Designing a minibinder against an Enterococcus OsmC family protein

The target is an OsmC family protein from Enterococcus: MVLNLILYPFFINLTSHHLQYLLLASLGACKVIVARSFAKVQGINLNDIRVEIDGVLDPDGFIGKNKAAKIGYSAIVSKFYIEADNTDEEISDFIAFIDRTCPVADIIKNAPTTKSEIHKL

The starting minibinder is: DEEEEGVEEEEFVIVIPVDGGLLIIVIRRRYNKNTGILRVRAVVPMKGPPESEEELEELIEEAKKIIDEDDQ

Predicted starting complex, target first:
């Protein structure tokens, strides 16, 4: 049964819309990893954390049936569920730290320069 | 006149070993046929490494319960 768990991502039958789900997964994972990696250095007595990411999409934007609809997510909300032996202000500061330190969140908030190169085969 | 009967739902689980534990990522998509809006939620708990396949399955089921209707 270990093999089934290792291969679970390989059995996901993904369309292009399903690939956008991986973006939300990576955003949540990035925030959890930053939290776990930096809690001690930030003075946070972290007992538990999970992150929930909610995204809103209009698939008609992607397939071109509605030119007015945004192609990607129109909204992404992160919800932090945190248990820590700290004050509310310390926890609030820690969440702000996570948000400004998370590389995936930075890519979403501050679009990188992009370029497409064509190499006809 | 919100109707739940126009909602299509699909759920995925991604398990990623990381330093210090295991990320158990549960993704749920809900497509509302009446509004045409797709909502996607990812729940990302991190757990200690399981000692058996049975414990891993329990952690996955735990994570699936979290993605349930505690929304804001």
């Amino acid at each position: 049964m270990v093999l089934n768990l290792i291969l679970y991502p390989f059995f996901i039958n993904l369309t292009s819309h399903h690939l956008q789900y991986l973006l939300l997964a990576s955003l949540g994972a990035c925030k959890v990893i930053v939290a776990r990696s930096f809690a001690k250095v930030q003075g946070i007595n972290l007992n538990d954390i999970r992150v929930e990411i909610d995204g809103v999409l209009d698939p008609d934007g992607f397939i071109g049936k509605n030119k007015a609809a945004k192609i990607g997510y129109s909204a992404i909300v992160s919800k932090f569920y945190i248990e820590a032996d700290n004050t509310d202000e310390e926890i609030s500061d820690f969440i702000a730290f996570i948000d400004r330190t998370c590389p995936v969140a930075d890519i979403i908030k501050n679009a990188p320069t992009t370029k497409s190169e064509i190499h006809k085969l | 006149d919100e109707e739940e009967e126009g909602v299509e739902e699909e759920e995925f689980v991604i398990v990623i070993p990381v330093d210090g534990g295991l990320l158990i990522i549960v993704i749920r998509r809900r497509y509302n046929k009446n509004t045409g809006i797709l909502r996607v939620r990812a729940v990302v708990p991190m757990k200690g490494p399981p000692e058996s396949e049975e414990e891993l399955e329990e952690l996955i089921e735990e994570a699936k319960k979290i993605i349930d209707e505690d929304d804001q």

Every structure and binding effect here is a computer prediction, not a measurement.

Round one changes the binder's Met46 to Trp and Glu53 to Lys. The methionine rests against target Val32 and Arg36, while the glutamate grazes target Leu5. Should we expect binding to stay intact, or change? It is predicted to stay about the same, so the starting design remains the incumbent, our best so far. The tryptophan adds target Ile33 to its neighbours and the lysine makes no lasting contact. Touching more need not mean binding better.

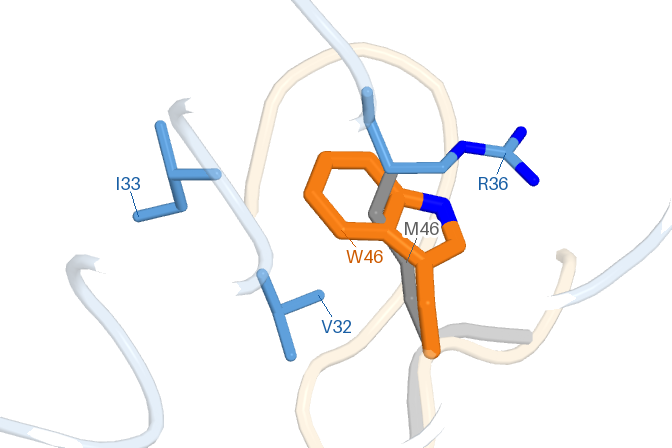
Binder Met46 to Trp, with the old side chain gray, the new one orange, and target Val32, Ile33 and Arg36 blue. Here and below, any dashes link polar atoms that lie close in one sampled model; the discussion ignores those that don't recur across predictions.

Round two changes binder Glu53 to Tyr and Asp70 to Val. The originals only brush target Leu5 and Tyr81, respectively. Would this binder hold on more firmly? No, less firmly, by prediction, and the incumbent stays. The variant cannot be placed reliably on the target, and such faint original contacts do not explain why.

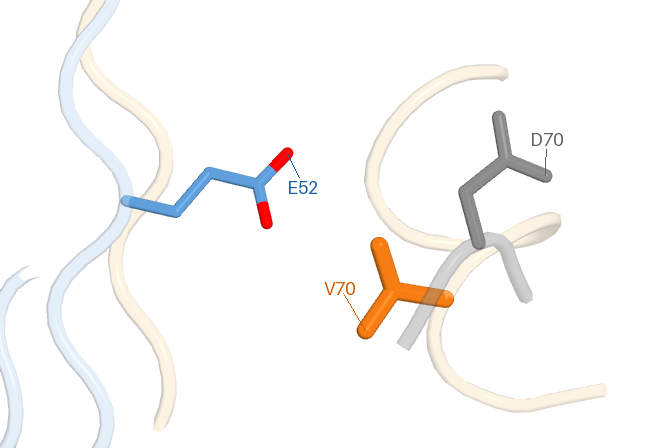
Binder Asp70 to Val, shown with target Glu52.

Round three makes three binder mutations: Leu23 to Lys, Tyr31 to Gln and Val44 to Ile. The leucine covers target Ala29, Val32 and Ile33, and the tyrosine meets target Pro59. The valine lies over target Gly28, Ala29 and Val32, its backbone hydrogen-bonded to target Val51. Could these weaken the interaction? Yes, they are predicted to, and none is kept. No dependable binding arrangement emerges. A charge on a nonpolar patch, or extra bulk against the target helix, may be responsible.

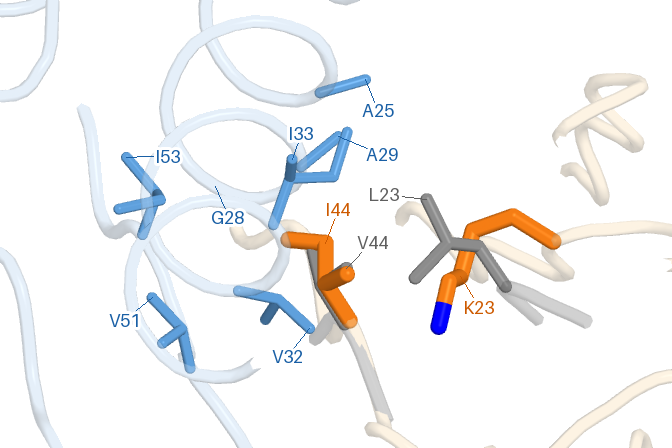
Binder Val44 to Ile and Leu23 to Lys, with target Gly28, Ala29, Val32 and Ile33.

Round four changes binder Glu10 to Thr, Ile25 to Arg, Arg39 to Asp and Ala42 to Tyr. On the target, the glutamate hydrogen-bonds to His18, the isoleucine touches Ala25, the arginine skims Gly55 and Val56, and the alanine meets Leu24 while pairing backbones with Ile53. Should we expect binding to change? Yes, for the worse, the prediction says, so the incumbent stands. The variant's placement is uncertain, but a long charged side chain and a large ring plausibly fit this nonpolar surface poorly.

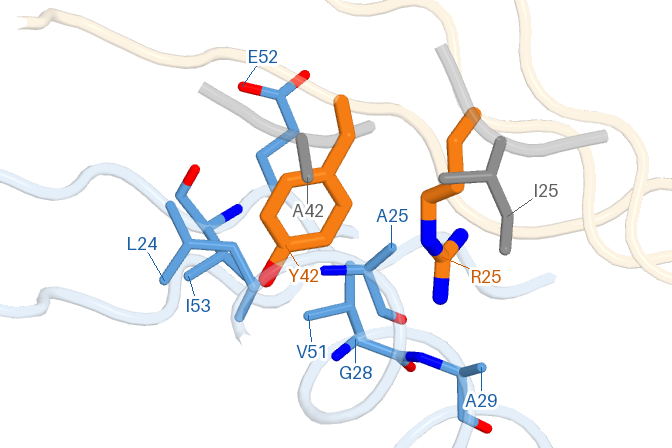
Binder Ala42 to Tyr and Ile25 to Arg, overlaid on the earlier design's pose, with target Leu24, Ala25 and Ile53.

Round five changes binder Ile25 to Tyr, Leu38 to Val, Val44 to Met and Met46 to Glu. The leucine touches target Tyr21, Leu57 and Pro59, and the other three line the target helix from Ala25 to Arg36. Would the grip be firmer? No, the computed grip is weaker, and we discard the set. Without a trustworthy structure, crowding along the helix is only a guess, though binder position 44 has again grown in a losing variant.

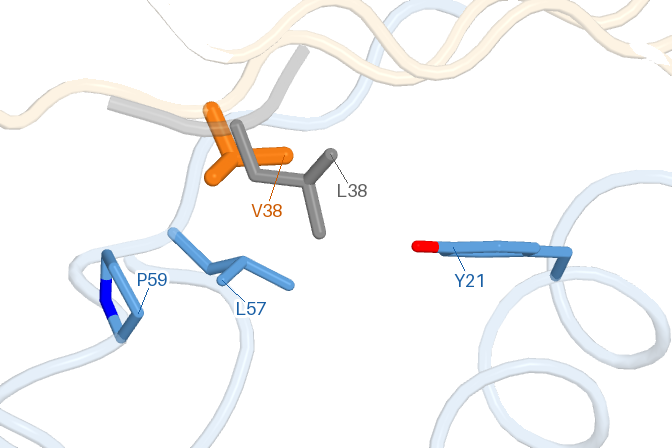
Binder Leu38 to Val, with target Tyr21, Leu57 and Pro59.

Round six changes binder Gly36 to Asp and Val40 to Ala. The glycine just reaches target Asp58 and Pro59. The valine nestles among target Tyr21, Leu24 and Tyr73 and pairs backbones with target Gly55. Could this weaken the interaction? Yes, weaker binding is predicted, and the incumbent stays. The model finds no convincing fit. Alanine may leave a hollow, and the new aspartate may repel target Asp58.

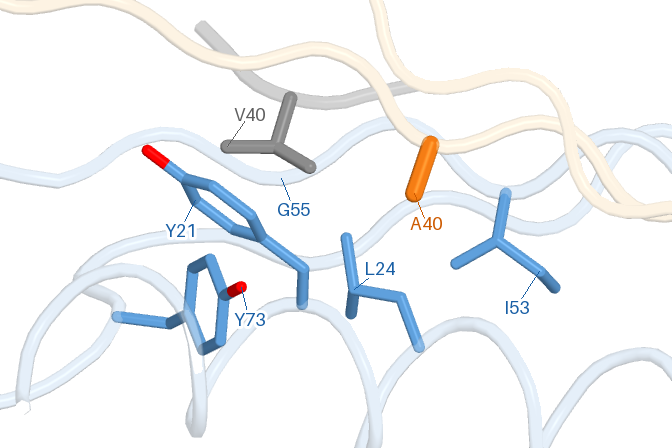
Binder Val40 to Ala, overlaid on the earlier design's pose, with target Tyr21, Leu24 and Tyr73.

Round seven changes Leu38 to Ile and Ala42 to Val, both on the binder's third strand. Recall that the leucine touches target Tyr21, Leu57 and Pro59, and the alanine target Leu24. Should binding stay as it is, or change? It changes for the better in the prediction, giving a new incumbent. Both positions keep their backbone hydrogen bonds. The valine now reaches target Ala25 as well, perhaps filling spare room, while the isoleucine lets go of target Tyr21. Binder Ile37 gains target Asp58, and binder Tyr31 loses target Pro59. Both newcomers branch at the beta carbon, which suits a strand, so either could be helping.

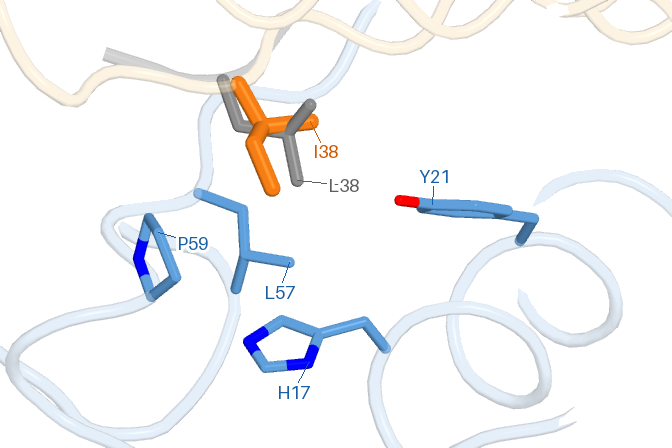
Binder Leu38 to Ile, with target His17, Tyr21, Leu57 and Pro59.

Round eight changes binder Glu11 to Ile, Pro45 to Val and Ile66 to Gln. The glutamate has no stable partner on the target, the proline grazes target Ile49 and Arg50, and Ile66, on the binder's helix, leans on that arginine. Would this version hold more firmly? Yes, it is predicted to, and it becomes the incumbent. Binder Val45, Gln66 and Val43 all lie against target Arg50, while binder Ile11 stays out of contact. Hydrogen bonds join binder Glu10 to target His18 and binder Asp70 to target Tyr81. Removing proline may make the third strand more regular, though that mutation is not tested alone.

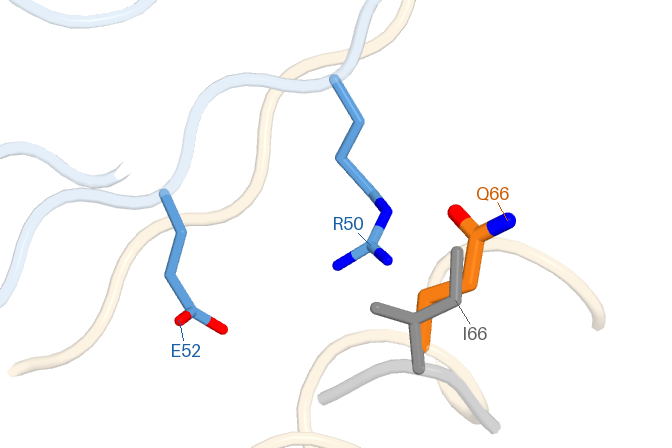
Binder Ile66 to Gln, with target Arg50 and Glu52.

Round nine changes binder Phe12 to Trp, Leu23 to Arg and Val40 to Ile. In the incumbent, the phenylalanine touches target His18, the leucine target Ala29 and Val32, and the valine target Tyr21 and Leu24. Could these weaken the interaction? Yes, the predicted loss is large, and none is kept. On the target, the tryptophan shifts to Asn13 and Tyr21, the isoleucine adds Tyr73, and the arginine trades Val32 for Ile33. Binder Met46 also leaves target Val32, and binder Arg41 loses its salt bridge to target Glu52. As in round three, a charge at binder position 23 is a reasonable suspect.

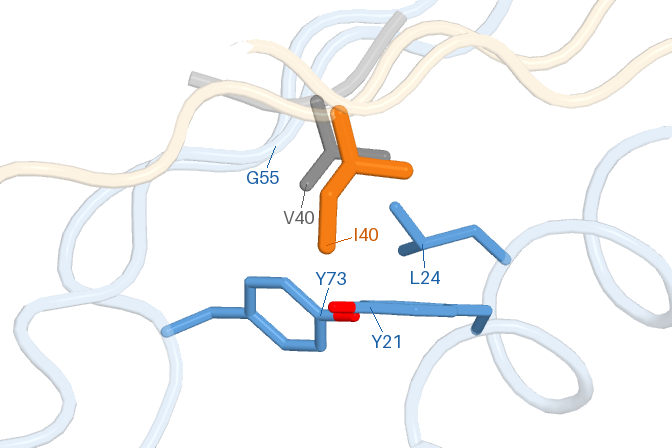
Binder Val40 to Ile, with target Tyr21, Leu24, Gly55 and Tyr73.

Round ten changes binder Val40 to Thr, Val44 to Phe and Glu69 to Trp. The valines face the target helix around Leu24 and Gly28, respectively, and the glutamate forms a salt bridge with target Arg50. Should we expect binding to remain intact? No, it is computed to be far worse, so the incumbent stays. No reliable complex emerges. A ring may well be too big where the strand passes over target Gly28, but the set also puts a hydroxyl on a nonpolar surface and removes a charge pair.

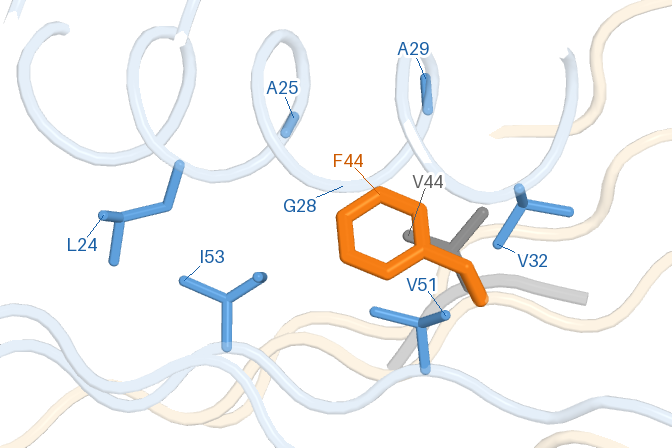
Binder Val44 to Phe, with target Gly28, Ala29, Val32 and Val51.

Round eleven changes binder Phe12 to Tyr, Ile27 to Trp and Ile60 to Met. The phenylalanine rests on target His18, the first isoleucine lightly touches target Tyr21 and Ala25, and the second brushes target Tyr8. Would the hold be firmer? No, it is predicted to loosen, and we keep the incumbent. The tryptophan settles on target Tyr21 and Ala25, but the tyrosine hardly reaches target His18, the methionine makes no lasting contact, and binder Leu23 loses target Val32. Bulk in one place may cost fit elsewhere.

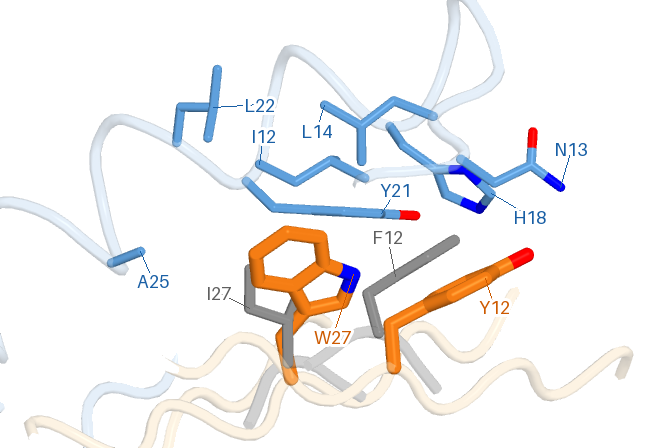
Binder Phe12 to Tyr and Ile27 to Trp, with target His18, Tyr21 and Ala25.

Round twelve changes binder Phe12 to Met, Pro17 to Ile and Glu69 to Ile. The phenylalanine meets target His18, the proline target Asn4 and Leu5, and the glutamate pairs with target Arg50. Could this weaken the interaction? Unlikely: predicted binding is similar, and the incumbent stays. Methionine keeps the histidine contact, while binder Ile17 only skims target Val2 and Leu3. The salt bridges to target Arg50 and Glu52 disappear, as does the hydrogen bond to target Tyr81, suggesting that these links are dispensable.

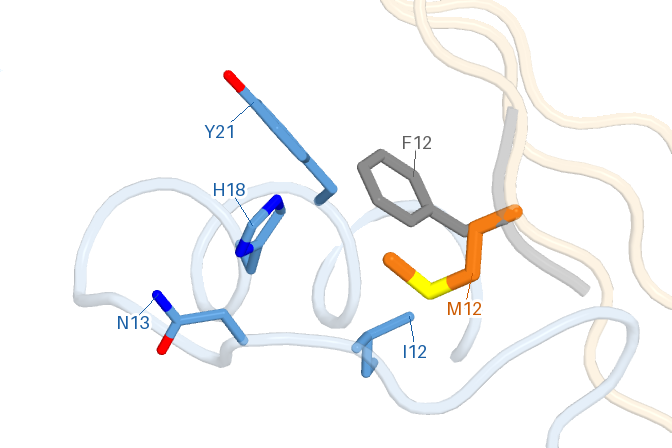
Binder Phe12 to Met, with target Ile12, Asn13, His18 and Tyr21.

Round thirteen changes binder Phe12 to Met, Leu23 to Arg, Arg41 to Val and Val42 to Thr. On the target, the phenylalanine touches His18, the leucine Ala29 and Val32, and the valine Leu24 and Ala25, while the arginine forms salt bridges with Glu52 and Asp54. Would this binder hold more firmly? No, far less firmly, by prediction, and it is dropped. Its position on the target is unresolved. Methionine was tolerated a round ago, so suspicion falls on making two nonpolar contacts polar and on removing the partner of target Asp54.

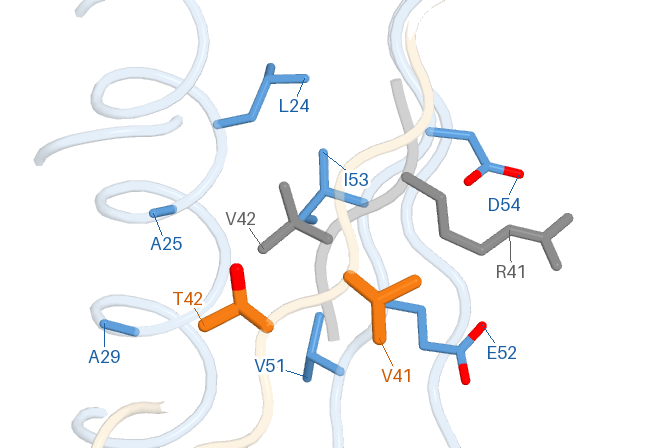
Binder Val42 to Thr and Arg41 to Val, with target Leu24, Ala25, Glu52 and Asp54.

Round fourteen changes Lys47 to Arg on the binder's third strand, with Ala63 to Thr and Lys65 to Arg on its helix. None of the originals touches the target consistently. Could these weaken the interaction? Unlikely: they are predicted to strengthen it, and all three are carried forward. Only binder Arg47 engages the target, forming a salt bridge with Asp48 there. That pairing may explain the gain, despite the like charge of target Arg36 nearby.

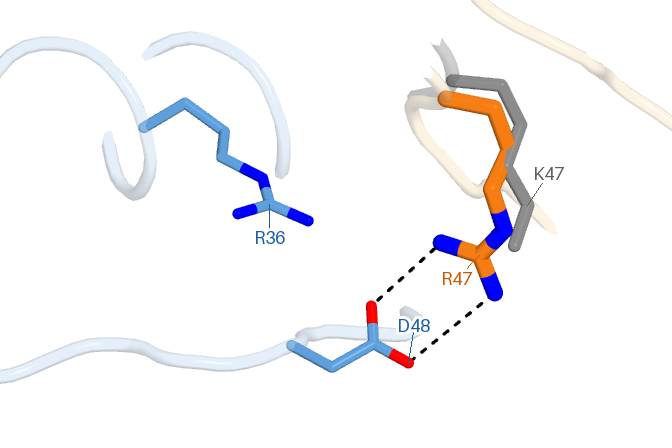
Binder Lys47 to Arg, with target Arg36 and Asp48.

Round fifteen changes binder Glu3 to Asn, Gly21 to Glu, Pro49 to Ala and Ile67 to Ala. Again, none of the originals has a steady partner on the target. Should we expect binding to stay intact, or change? The computed change is for the better, and this becomes the incumbent. Of the four, only binder Glu21 makes contact, a salt bridge with target Arg36. That arginine is no longer close to binder Arg47, although binder Met46 loses target Val32 and Ile33. Better charge matching plausibly outweighs the lost packing.

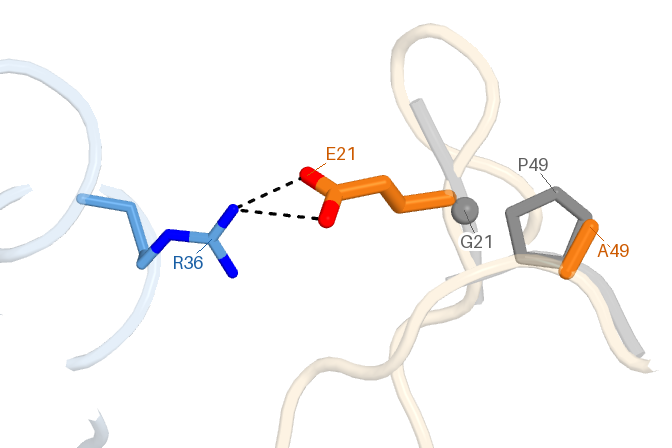
Binder Gly21 to Glu and Pro49 to Ala, with target Arg36.

Round sixteen changes binder Arg29 to Gly and Val40 to Ile. The arginine lies against target Tyr21 and hydrogen-bonds to it, and the valine touches target Tyr21 and Leu24. Would the hold be firmer? No, it is predicted to be about as firm, and the incumbent stays. Glycine scarcely reaches the tyrosine, while isoleucine adds target Tyr73. Binder Glu10 gains packing against target His18, and binder Pro17 loses target Ile6. The effects may cancel, or both mutations may be mild, so isoleucine looks a less likely culprit for round nine.

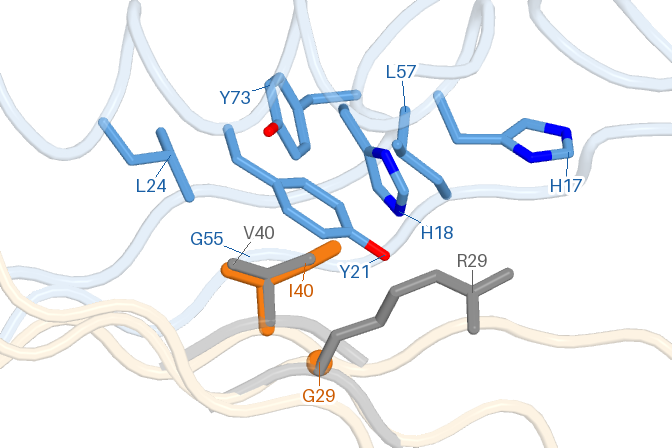
Binder Val40 to Ile and Arg29 to Gly, with target His18, Tyr21, Leu24 and Tyr73.

The best design carries the mutations of rounds seven, eight, fourteen and fifteen, and is predicted to bind far better than the start, with a confidently modelled interface. Its sequence is: DENEEGVEEEIFVIVIPVDGELLIIVIRRRYNKNTGIIRVRVVVVMRGAPESEEELEELIEETKRQADEDDQ

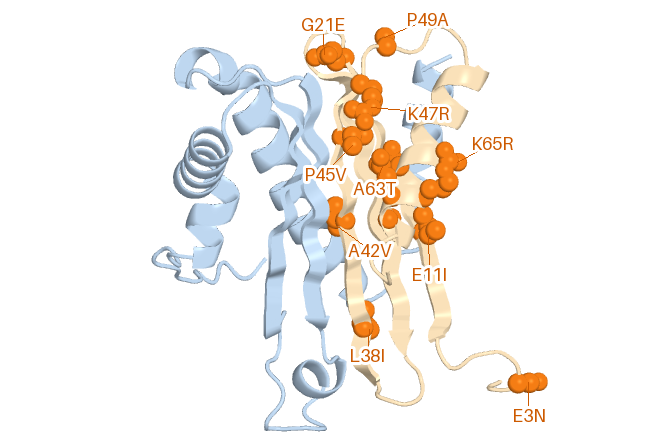
The whole final complex, with the target pale blue, the binder pale orange, and side chains that differ from the start as orange spheres.

What, then, does this target want? The predictions favor a binder strand whose positions 38, 40, 42 and 44 pair backbones with target Leu57, Gly55, Ile53 and Val51. Its side chains should be nonpolar and beta-branched: isoleucine at 38, valine or isoleucine at 40, and valine at 42 and 44. Alongside, binder Leu23, Ile25 and Ile27 cover the target helix from Tyr21 to Val32, and binder Val45 meets target Arg50. Charges are favored around this core, with binder Glu21 facing target Arg36, binder Arg47 facing target Asp48, and binder Arg41 facing target Asp54.

In the binder, the predictions disfavor positive charge at 23 or 25, large rings at 25, 27 or 42, alanine at 40, threonine at 40 or 42, and anything larger than valine at 44. Each of these came with other mutations, so treat them as patterns worth testing singly.